The starting design is an antibody Fv directed at a Fis family transcriptional regulator from Colwelliaceae, possibly a single domain of that protein.

Target sequence: MNKQDKKFEKELIKALTHCCEQFKPEVDGFEWLTHTLNFSNIQQSIRIICVFESNIQLSNAIDKDDLTRMSNALVDCLKQLGITIKKPTQHIIFDSEENCDASHQGNWQQRLSEQYS

Starting design: VH: EVKLVESGEGLVKPGGSLKLSCAASGFTFSLYAMSWVRQTPEKRLDWVAYIRTSGIFKYYADTVKGRFTISRDNARNTLYLQMSSLKSEDTAMYYCTRLKRFGFYLVMDVWGTGTTVTVSS VL: DIVMTQSQKFMSTSVGDRVSVTCKASQNIADNLAWYQQKSGQSPKVVIYSASTRFSGVPDRFTGSGSGTDFTLTISNVQSEDLAEYFCHQTYNNLWTFGGGTKLEIK

Co-folded model of the target and the binder:
Amino acid sequence: MNKQDKKFEKELIKALTHCCEQFKPEVDGFEWLTHTLNFSNIQQSIRIICVFESNIQLSNAIDKDDLTRMSNALVDCLKQLGITIKKPTQHIIFDSEENCDASHQGNWQQRLSEQYS
Amino acid sequence: EVKLVESGEGLVKPGGSLKLSCAASGFTFSLYAMSWVRQTPEKRLDWVAYIRTSGIFKYYADTVKGRFTISRDNARNTLYLQMSSLKSEDTAMYYCTRLKRFGFYLVMDVWGTGTTVTVSS
Amino acid sequence: DIVMTQSQKFMSTSVGDRVSVTCKASQNIADNLAWYQQKSGQSPKVVIYSASTRFSGVPDRFTGSGSGTDFTLTISNVQSEDLAEYFCHQTYNNLWTFGGGTKLEIK
């Protein structure tokens, strides 16, 4: 990974961390988020995985339009970094600790590599 | 200032019960997973249990499963450990810890001062 | 359960020296390893997480290394305040375990 890629990812993490801290007190059940990307094609490869504690809380967040608000905030965040995504549903993904517990015994490193890479 | 203070210390006989509390201050308690860790007289650290933010999802070490119950009251900023069927090997200093997430890593970034449980006849 | 082994119970060193504390996992845990420091009469505190990342405020003389099953905490230029017991800890899954501890003594 070259110097330009490292600098970009540092700025990306900073921006995503800011969004994460805004979501935590406002979106019931939201716990944390992370990203995956391929530097050879950032625009098409970038994914933001937003993790909720439970599937019931995730369903409630849908009913309250919280997922739409989160998606819009993350799209704006990426746009300020020069990343324009046209179909947010392909890049902004919602998952849960409950799902990870069931399929990967809580191991997010394994789940991220198997399902979102 | 982020602070965790345990209480409920006691001397109990084998088979007895005890409830520990941990008062949290200086942070938004409901946003953090919490844990109990104990330190034996031999200075070994044993993770006991942790509980996610809502209080619904709970995880226990095999040595305490079925005997201990972790719980939380987010309105009162308090973590609990209900201990029953106590054994001499449960004798330890019990610490309350806050769990902070760094990506997919969980870290015990704040520890309380500890409270002592002694199980002897 | 994932067993974490610290084979050295005690280590002795001098101010200014370099010392390494080792920890071995019974299975591959990738980099899901933290190091905790406990000084006499105090609660433990985290010094390293994700095998090699220093926690905020930890001096750069503390370095963590390793992945998979073999992990090392290295303290360069040891100071008298580094007198403590050091524990490794894994959070690879939902069942967490600590190493048995290594007590560092300063001559």
């Amino acid at each position: 990974m070259n110097k330009q890629d490292k600098k970009f990812e540092k700025e990306l993490i900073k921006a995503l961390t800011h969004c994460c801290e805004q979501f935590k007190p406002e979106v019931d059940g939201f716990e944390w988020l992370t990203h995956t990307l391929n530097f050879s094609n950032i625009q098409q490869s970038i994914r933001i995985i937003c993790v909720f504690e439970s599937n019931i809380q995730l369903s409630n967040a849908i009913d309250k339009d919280d997922l739409t608000r989160m998606s819009n905030a993350l799209v704006d965040c990426l746009k300020q970094l020069g990343i324009t995504i046209k179909k947010p549903t392909q890049h902004i993904i919602f998952d849960s600790e409950e799902n990870c517990d069931a399929s990967h015994q809580g191991n997010w490193q394994q789940r991220l590599s198997e399902q979102y890479s | 200032e982020v602070k965790l203070v345990e209480s409920g210390e006691g001397l109990v006989k084998p088979g007895g019960s005890l409830k520990l509390s941990c008062a949290a201050s200086g942070f938004t308690f409901s946003l953090y997973a919490m844990s109990w860790v104990r330190q034996t007289p031999e200075k070994r650290l044993d993770w006991v249990a942790y509980i996610r933010t809502s209080g619904i999802f709970k995880y226990y070490a095999d040595t305490v499963k079925g005997r201990f119950t972790i719980s939380r009251d987010n309105a009162r900023n308090t973590l609990y450990l209900q201990m029953s069927s106590l054994k001499s090997e449960d004798t330890a200093m019990y610490y309350c810890t806050r769990l902070k997430r760094f990506g997919f890593y969980l870290v015990m970034d704040v520890w309380g001062t500890g409270t002592t449980v002694t199980v002897s006849s | 359960d994932i067993v974490m082994t610290q084979s050295q119970k005690f280590m002795s060193t001098s101010v200014g020296d370099r010392v390494s504390v080792t920890c071995k996992a019974s299975q591959n845990i990738a980099d899901n390893l933290a190091w905790y420091q406990q000084k006499s009469g105090q609660s433990p505190k985290v010094v390293i997480y994700s095998a090699s990342t220093r926690f905020s405020g930890v001096p750069d003389r503390f370095t963590g290394s390793g992945s998979g099953t073999d992990f090392t905490l290295t303290i360069s230029n040891v100071q008298s305040e580094d007198l403590a017991e050091y524990f490794c800890h894994q959070t690879y899954n939902n069942l967490w375990t600590f190493g048995g501890g290594t007590k560092l003594e300063i001559k």

Residues are numbered sequentially along each chain. Binder residues carry the prefix VH or VL, and all others belong to the target. All structures and binding effects described here are computed, not measured.

CDR-H2 faces an acidic surface. VH R52 forms salt bridges with E97 and D101, VH T53 hydrogen-bonds to E31, VH S54 to E53 and VH Y59 to D101, while VH F57 lies against E53, S54 and E98. In CDR-H3, VH R101 rests on the strand residue W32 and pairs with E97, and VH F104 packs against W32, W108, Q109 and L112. At the edges, VH L31 meets K24, and VL N32, VL Y92 and VL N94 hydrogen-bond to Q109, N107 and D101, respectively.

## Variant 1

VH S54Y, VH F104H and VL Y92H together are predicted to impair binding. The variant has no reliable pose, so only the old contacts can be described. The swaps replace a small hydrogen-bonding partner of E53 with a bulky ring, put a more polar ring beside W32 and L112, and shrink the side chain lying on N107. Any of these could be responsible.

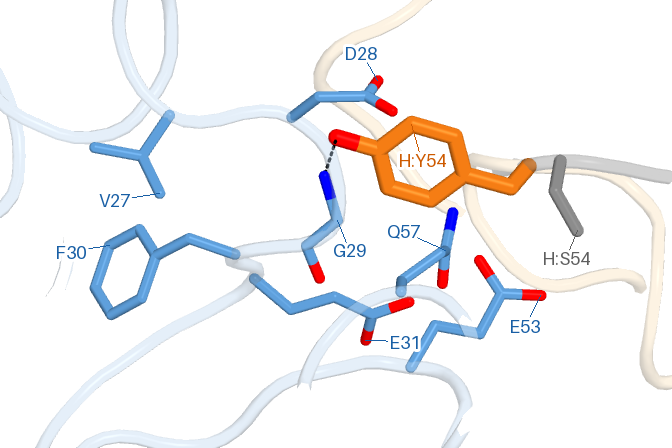
VH S54Y near target D28, E31, E53 and Q57, with the old side chain gray, the new one orange and target residues blue. Here and below, any dashes link polar atoms that lie close in one sampled model; a bond that most other predictions lack is treated as absent in the text.

## Variant 2

VH S54R alone is predicted to be severely damaging. The serine hydrogen-bonds to E53, and no dependable placement emerges for the arginine variant. A positive charge would seem to suit this acidic patch, but charge matching is evidently not enough in this parent sequence.

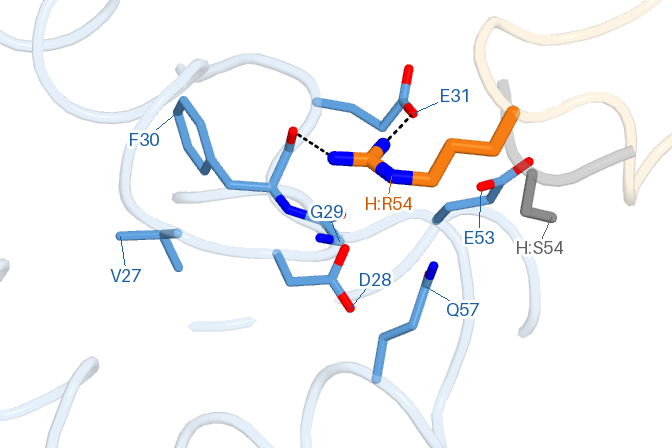
VH S54R with target D28, E31, E53 and Q57.

## Variant 3

Combining VH L31D with VH F57H is predicted to impair binding, and the pose is uncertain. Both original residues provide nonpolar packing, the leucine on K24 and the phenylalanine on E53, S54 and E98. Polar replacements may cover these side chains less well, even though aspartate could in principle pair with the lysine.

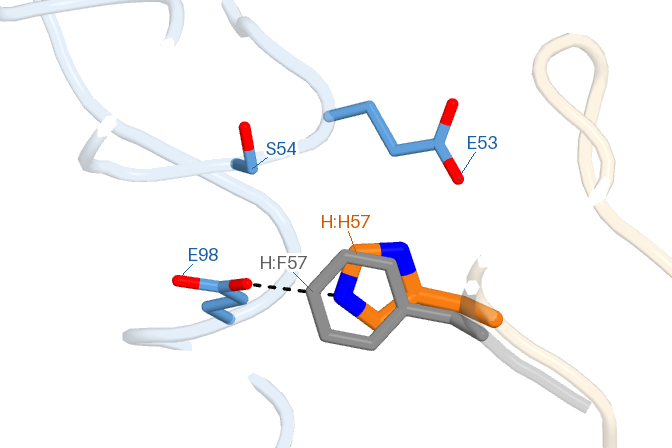
VH F57H with target E53, S54 and E98.

## Variant 4

The swaps VH S54N, VH R101V and VL D31T are predicted to impair binding strongly. The complex cannot be modelled with confidence. Valine has neither the reach nor the charge to reproduce the salt bridge from VH R101 to E97, making it a plausible cause. However, the residue bonded to E53 also changes, as does one that grazes Q109.

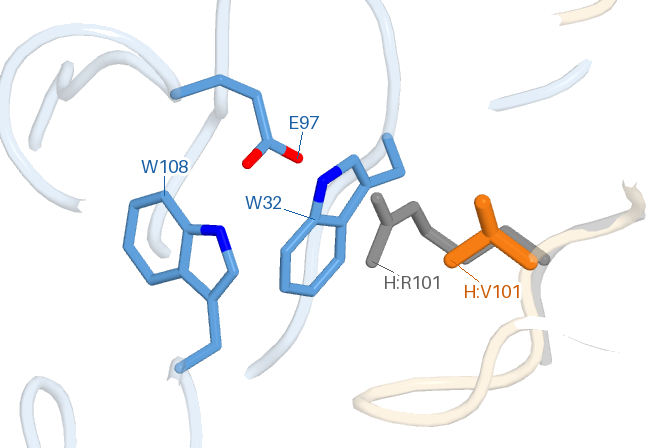
VH R101V laid onto the earlier design's pose, with target W32, E97 and W108.

## Variant 5

VH G103D is predicted to improve binding greatly. The glycine only brushes W32, whereas the aspartate hydrogen-bonds to T34 on the same strand. Elsewhere, VL D31 gains a hydrogen bond to Q109. The benefit probably comes from supplying an acceptor for T34 where there was no side chain. This variant becomes the parent sequence.

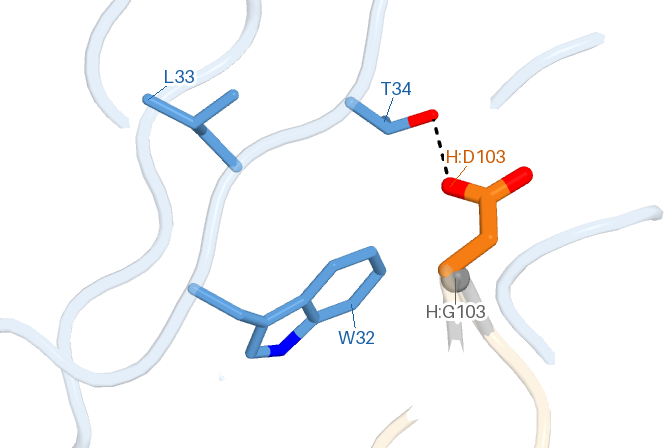
VH G103D with target W32, L33 and T34.

## Variant 6

VH R101Y with VH D103S is predicted to be advantageous. The tyrosine trades the salt bridge to E97 for a hydrogen bond and packs on E31 as well as W32, while the serine preserves a hydrogen bond to T34. VH T53 loses its packing on E31, and VL N94 loses a backbone bond to Q105. Broader coverage of the strand by the ring may explain the gain, though neither swap is isolated. Both are carried forward.

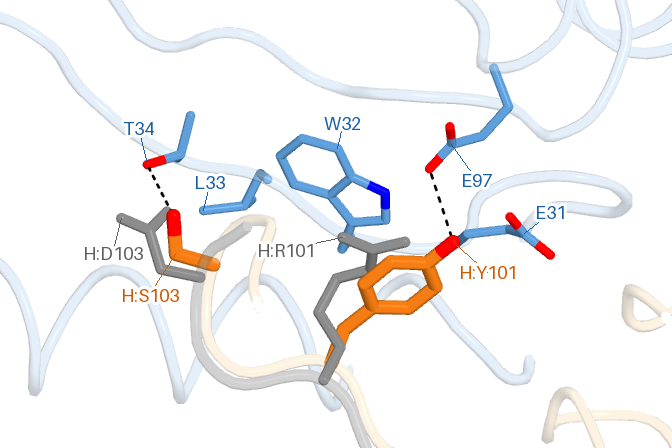
VH R101Y and VH D103S with target E31, W32, T34 and E97.

## Variant 7

For VH F57Y, VH Y59L and VH S103T, the predicted effect on binding is very damaging. No trustworthy pose results. Leucine cannot make the hydrogen bond that VH Y59 offers D101. The other swaps add a hydroxyl to the ring facing E53 and E98 and a methyl branch beside T34, and their separate costs are unknown.

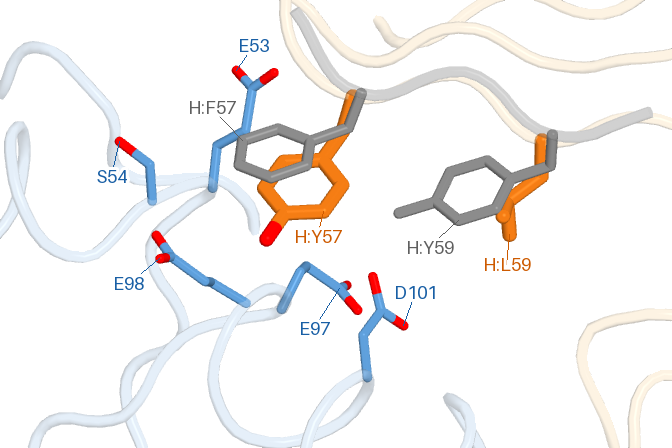
VH F57Y and VH Y59L with target E53, S54, E97, E98 and D101.

## Variant 8

On its own, VH F104I is predicted to impair binding. Isoleucine still packs on W32, W108 and Q109 and adds T34, but it no longer reaches L112. VH R52 also switches a salt bridge from D101 to E31. In this setting, the smaller side chain may fill the space among the tryptophans and L112 less fully.

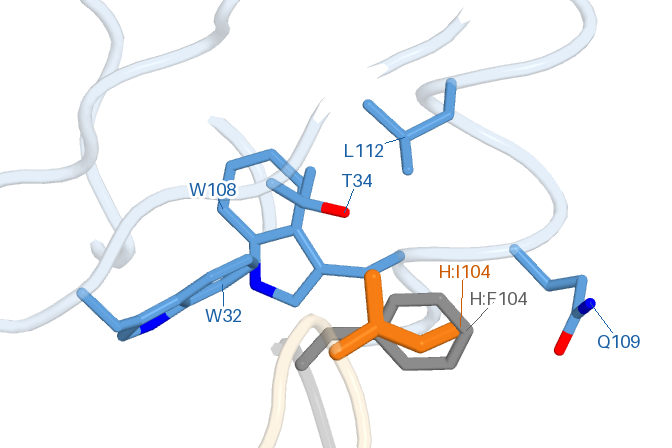
VH F104I with target W32, T34, W108, Q109 and L112.

## Variant 9

VH T53S paired with VL D31N is predicted to be highly damaging. The serine keeps the threonine's hydrogen bonds to E31 and E53, and the asparagine turns a glancing contact with Q109 into a hydrogen bond. VL Y92 and VL N94 regain backbone bonds, but VH L31 loses packing on P25 and VH Y101 on E31. The lost packing may matter, yet the contacts do not account for so large a drop.

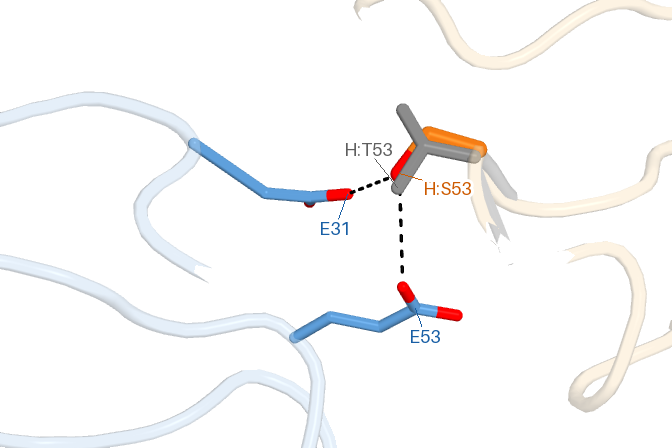
VH T53S with target E31 and E53.

## Variant 10

Together, VH S54N, VH Y101V and VH S103M are predicted to impair binding severely. The binder's position is left unresolved. Valine removes the ring that covers E31 and W32 and bonds to E97, methionine is a poor hydrogen-bonding partner for T34, and asparagine alters the contact with E53. The loss cannot be assigned to one swap.

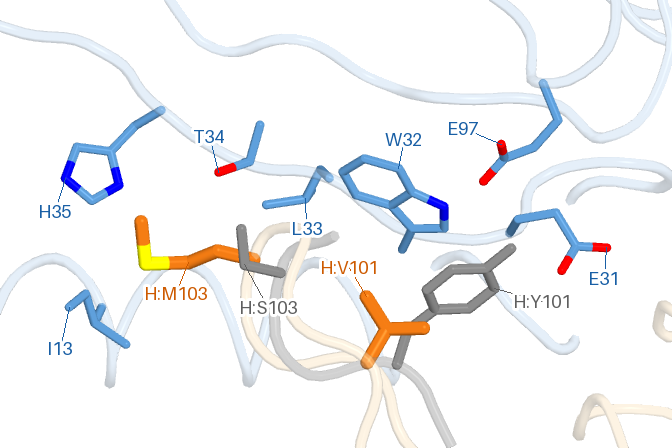
VH S103M and VH Y101V with target I13, E31, W32, T34, H35 and E97.

## Variant 11

A variant carrying VH Y59D, VH S103G and VL Y92F is predicted to impair binding greatly. Each swap removes a hydrogen bond. The aspartate makes no stable contact where tyrosine bonded to D101, and the like charges may repel. Glycine merely skims the area around T34, and phenylalanine leaves N107 to pack on Q109. VH F57, VH Y101 and VL N94 also lose contacts, so the cost is probably spread across the interface.

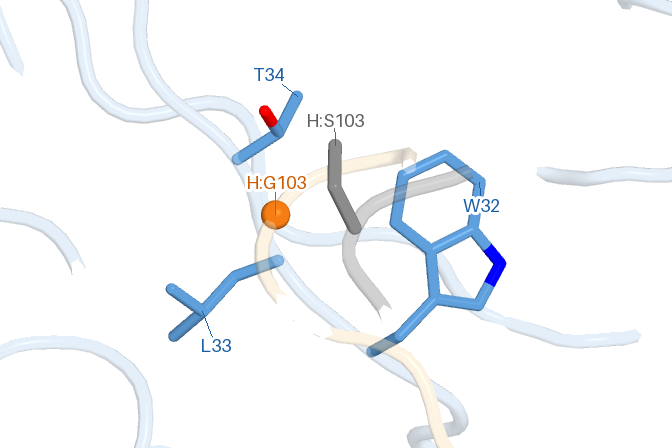
VH S103G with target W32, L33 and T34.

## Variant 12

VH S54R, VH S103D and VH F104I in combination are predicted to improve binding. The arginine replaces the serine's hydrogen bonding to E53 with packing there and a salt bridge to D28. The aspartate bonds to H35 as well as T34 and packs on I13, while the isoleucine keeps only W32 and Q109. VH K100 gains packing on E21, and VH R52 gives up its salt bridge to D101.

VH S54R and VH F104I were each unfavorable alone, so their effects appear to depend on the surrounding sequence. One possibility is that the binder settles slightly differently, toward H35 and the helix bearing I13. All three swaps enter the parent sequence.

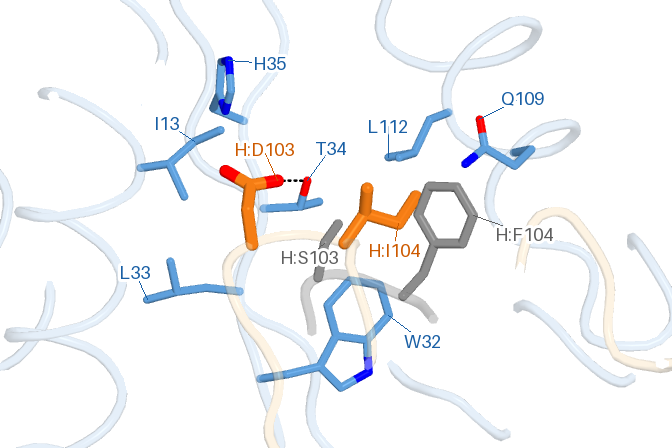
VH F104I and VH S103D with target I13, W32, T34, H35, Q109 and L112.

## Variant 13

The set VH A33L, VL D31E and VL Y92D is predicted to be advantageous. The leucine just reaches E31, where alanine made no steady contact. Neither acidic residue at VL 31 holds a contact, and the aspartate at VL 92 only grazes Q109, on which the tyrosine packed. These small changes do not explain the gain. The variant becomes the new parent sequence.

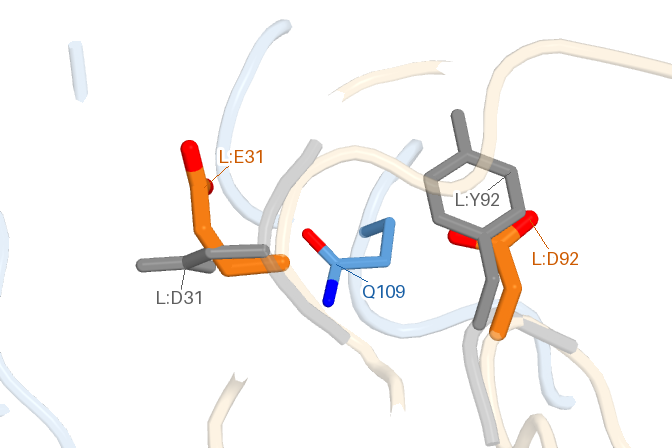
VL Y92D and VL D31E with target Q109.

## Variant 14

With VH T53S, VH R54L and VL D92N, the predicted effect is strongly damaging. The serine bonds to E53 but abandons the threonine's hydrogen bonding and packing on E31. The leucine still packs on E53 and Q57 and makes a backbone hydrogen bond, but cannot keep the salt bridge to E53. The asparagine drifts from Q109 toward G106 and N107.

CDR-H2 picks up other contacts, including a bond from VH Y59 to D101, while CDR-H3 loses packing on I13, T17 and E21. That exchange suggests the helix contacts are the more valuable.

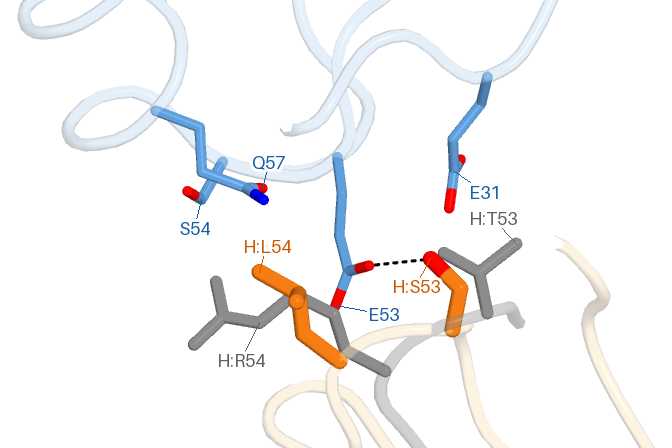
VH R54L and VH T53S with target E31, E53, S54 and Q57.

## Variant 15

The single swap VL N32S is predicted to impair binding sharply. Asparagine hydrogen-bonds to Q109, whereas the shorter serine hardly reaches it. The salt bridge from VH R54 to E53 disappears too, suggesting that this VL contact helps hold the whole Fv in position.

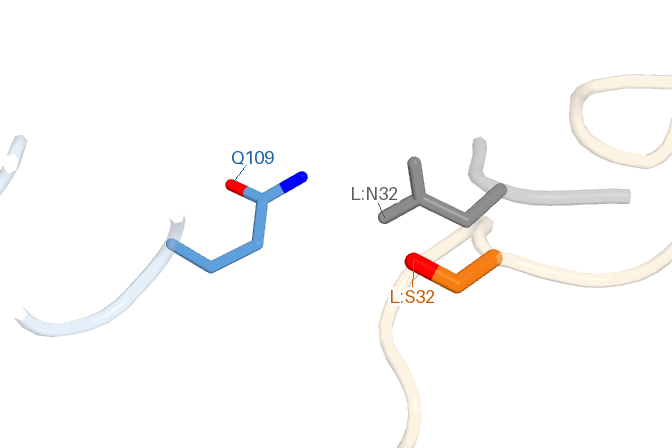
VL N32S with target Q109.

## Variant 16

VH D103T by itself is predicted to be very damaging. Threonine keeps the packing on I13 and T34 and adds L16, but loses the hydrogen bonds to T34 and H35. VH T53 also stops packing on E31. Extra nonpolar contact apparently cannot replace hydrogen bonding to this strand.

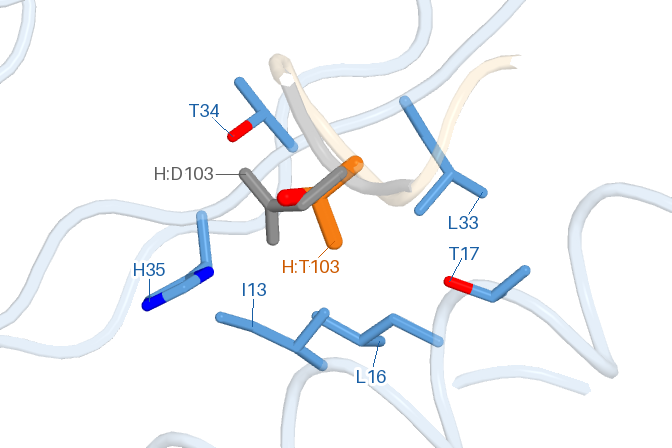
VH D103T with target I13, L16, T17, T34 and H35.

## Variant 17

VH R54Q, VH Y101V and VH D103L are jointly predicted to impair binding greatly, and no reliable pose is obtained. The swaps remove the charge that pairs with E53, the ring on W32 and the carboxylate that engages T34 and H35. The last loss agrees with variant 16, although all three may contribute.

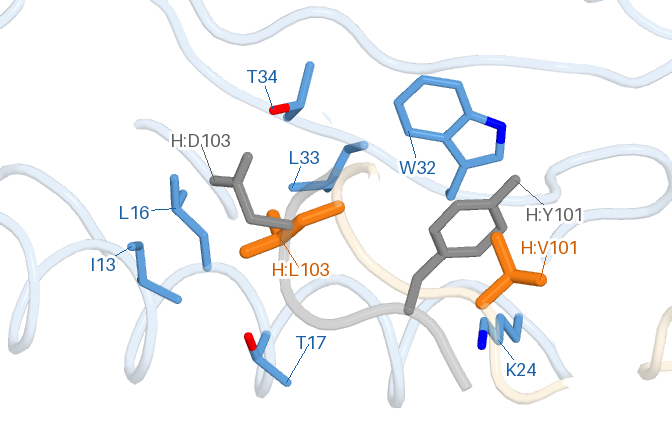
VH D103L and VH Y101V with target I13, L16, T17, K24, W32 and T34.

## Final design

Variant 13 is the best design overall and is predicted to bind far better than the start, with a confidently modelled interface. It carries VH A33L, VH S54R, VH R101Y, VH G103D, VH F104I, VL D31E and VL Y92D.

Final sequence: VH: EVKLVESGEGLVKPGGSLKLSCAASGFTFSLYLMSWVRQTPEKRLDWVAYIRTRGIFKYYADTVKGRFTISRDNARNTLYLQMSSLKSEDTAMYYCTRLKYFDIYLVMDVWGTGTTVTVSS VL: DIVMTQSQKFMSTSVGDRVSVTCKASQNIAENLAWYQQKSGQSPKVVIYSASTRFSGVPDRFTGSGSGTDFTLTISNVQSEDLAEYFCHQTDNNLWTFGGGTKLEIK

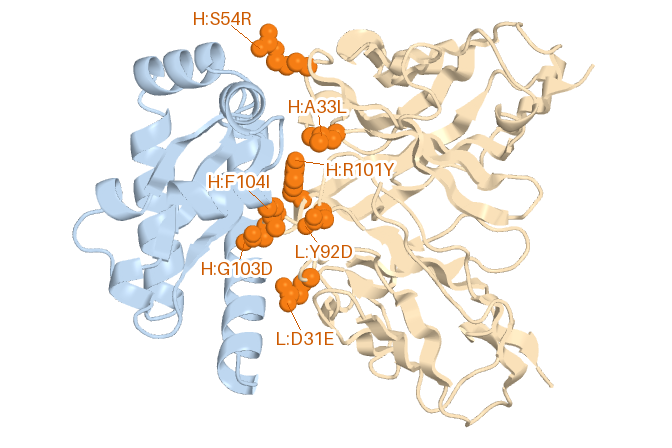
The final complex, with the target pale blue, the binder pale orange and side chains that differ from the start as orange spheres.

## What the target wants

The predictions favor a CDR-H3 that lies along the W32–H35 strand and the neighboring helix. VH 103 needs a small hydrogen-bonding side chain for T34, with aspartate also reaching H35. Serine serves in one background, but variants that put glycine, threonine, methionine or leucine there all fare worse. W32 is covered by tyrosine at VH 101 and a hydrophobic residue at VH 104, while VH K100 and VH F102 pack on E21 and T17.

On the acidic face, the favored arrangement has VH R52 pairing with E31 and E97, VH T53 bonding to E31, VH R54 pairing with E53, and VH F57 packing on E53 and D101. At the edges, VH L31 rests on K24 and P25, VL S52 bonds to K10, and VL 32 needs the reach of asparagine to bond with Q109.

The clearest swaps to avoid are VH D103T and VL N32S. Valine at VH 101, serine at VH 53 and replacements of VH Y59 also look unfavorable, though they occur only alongside other swaps. Arginine at VH 54 and isoleucine at VH 104 should not be introduced singly, since the predictions favor them only together, alongside VH Y101 and VH D103.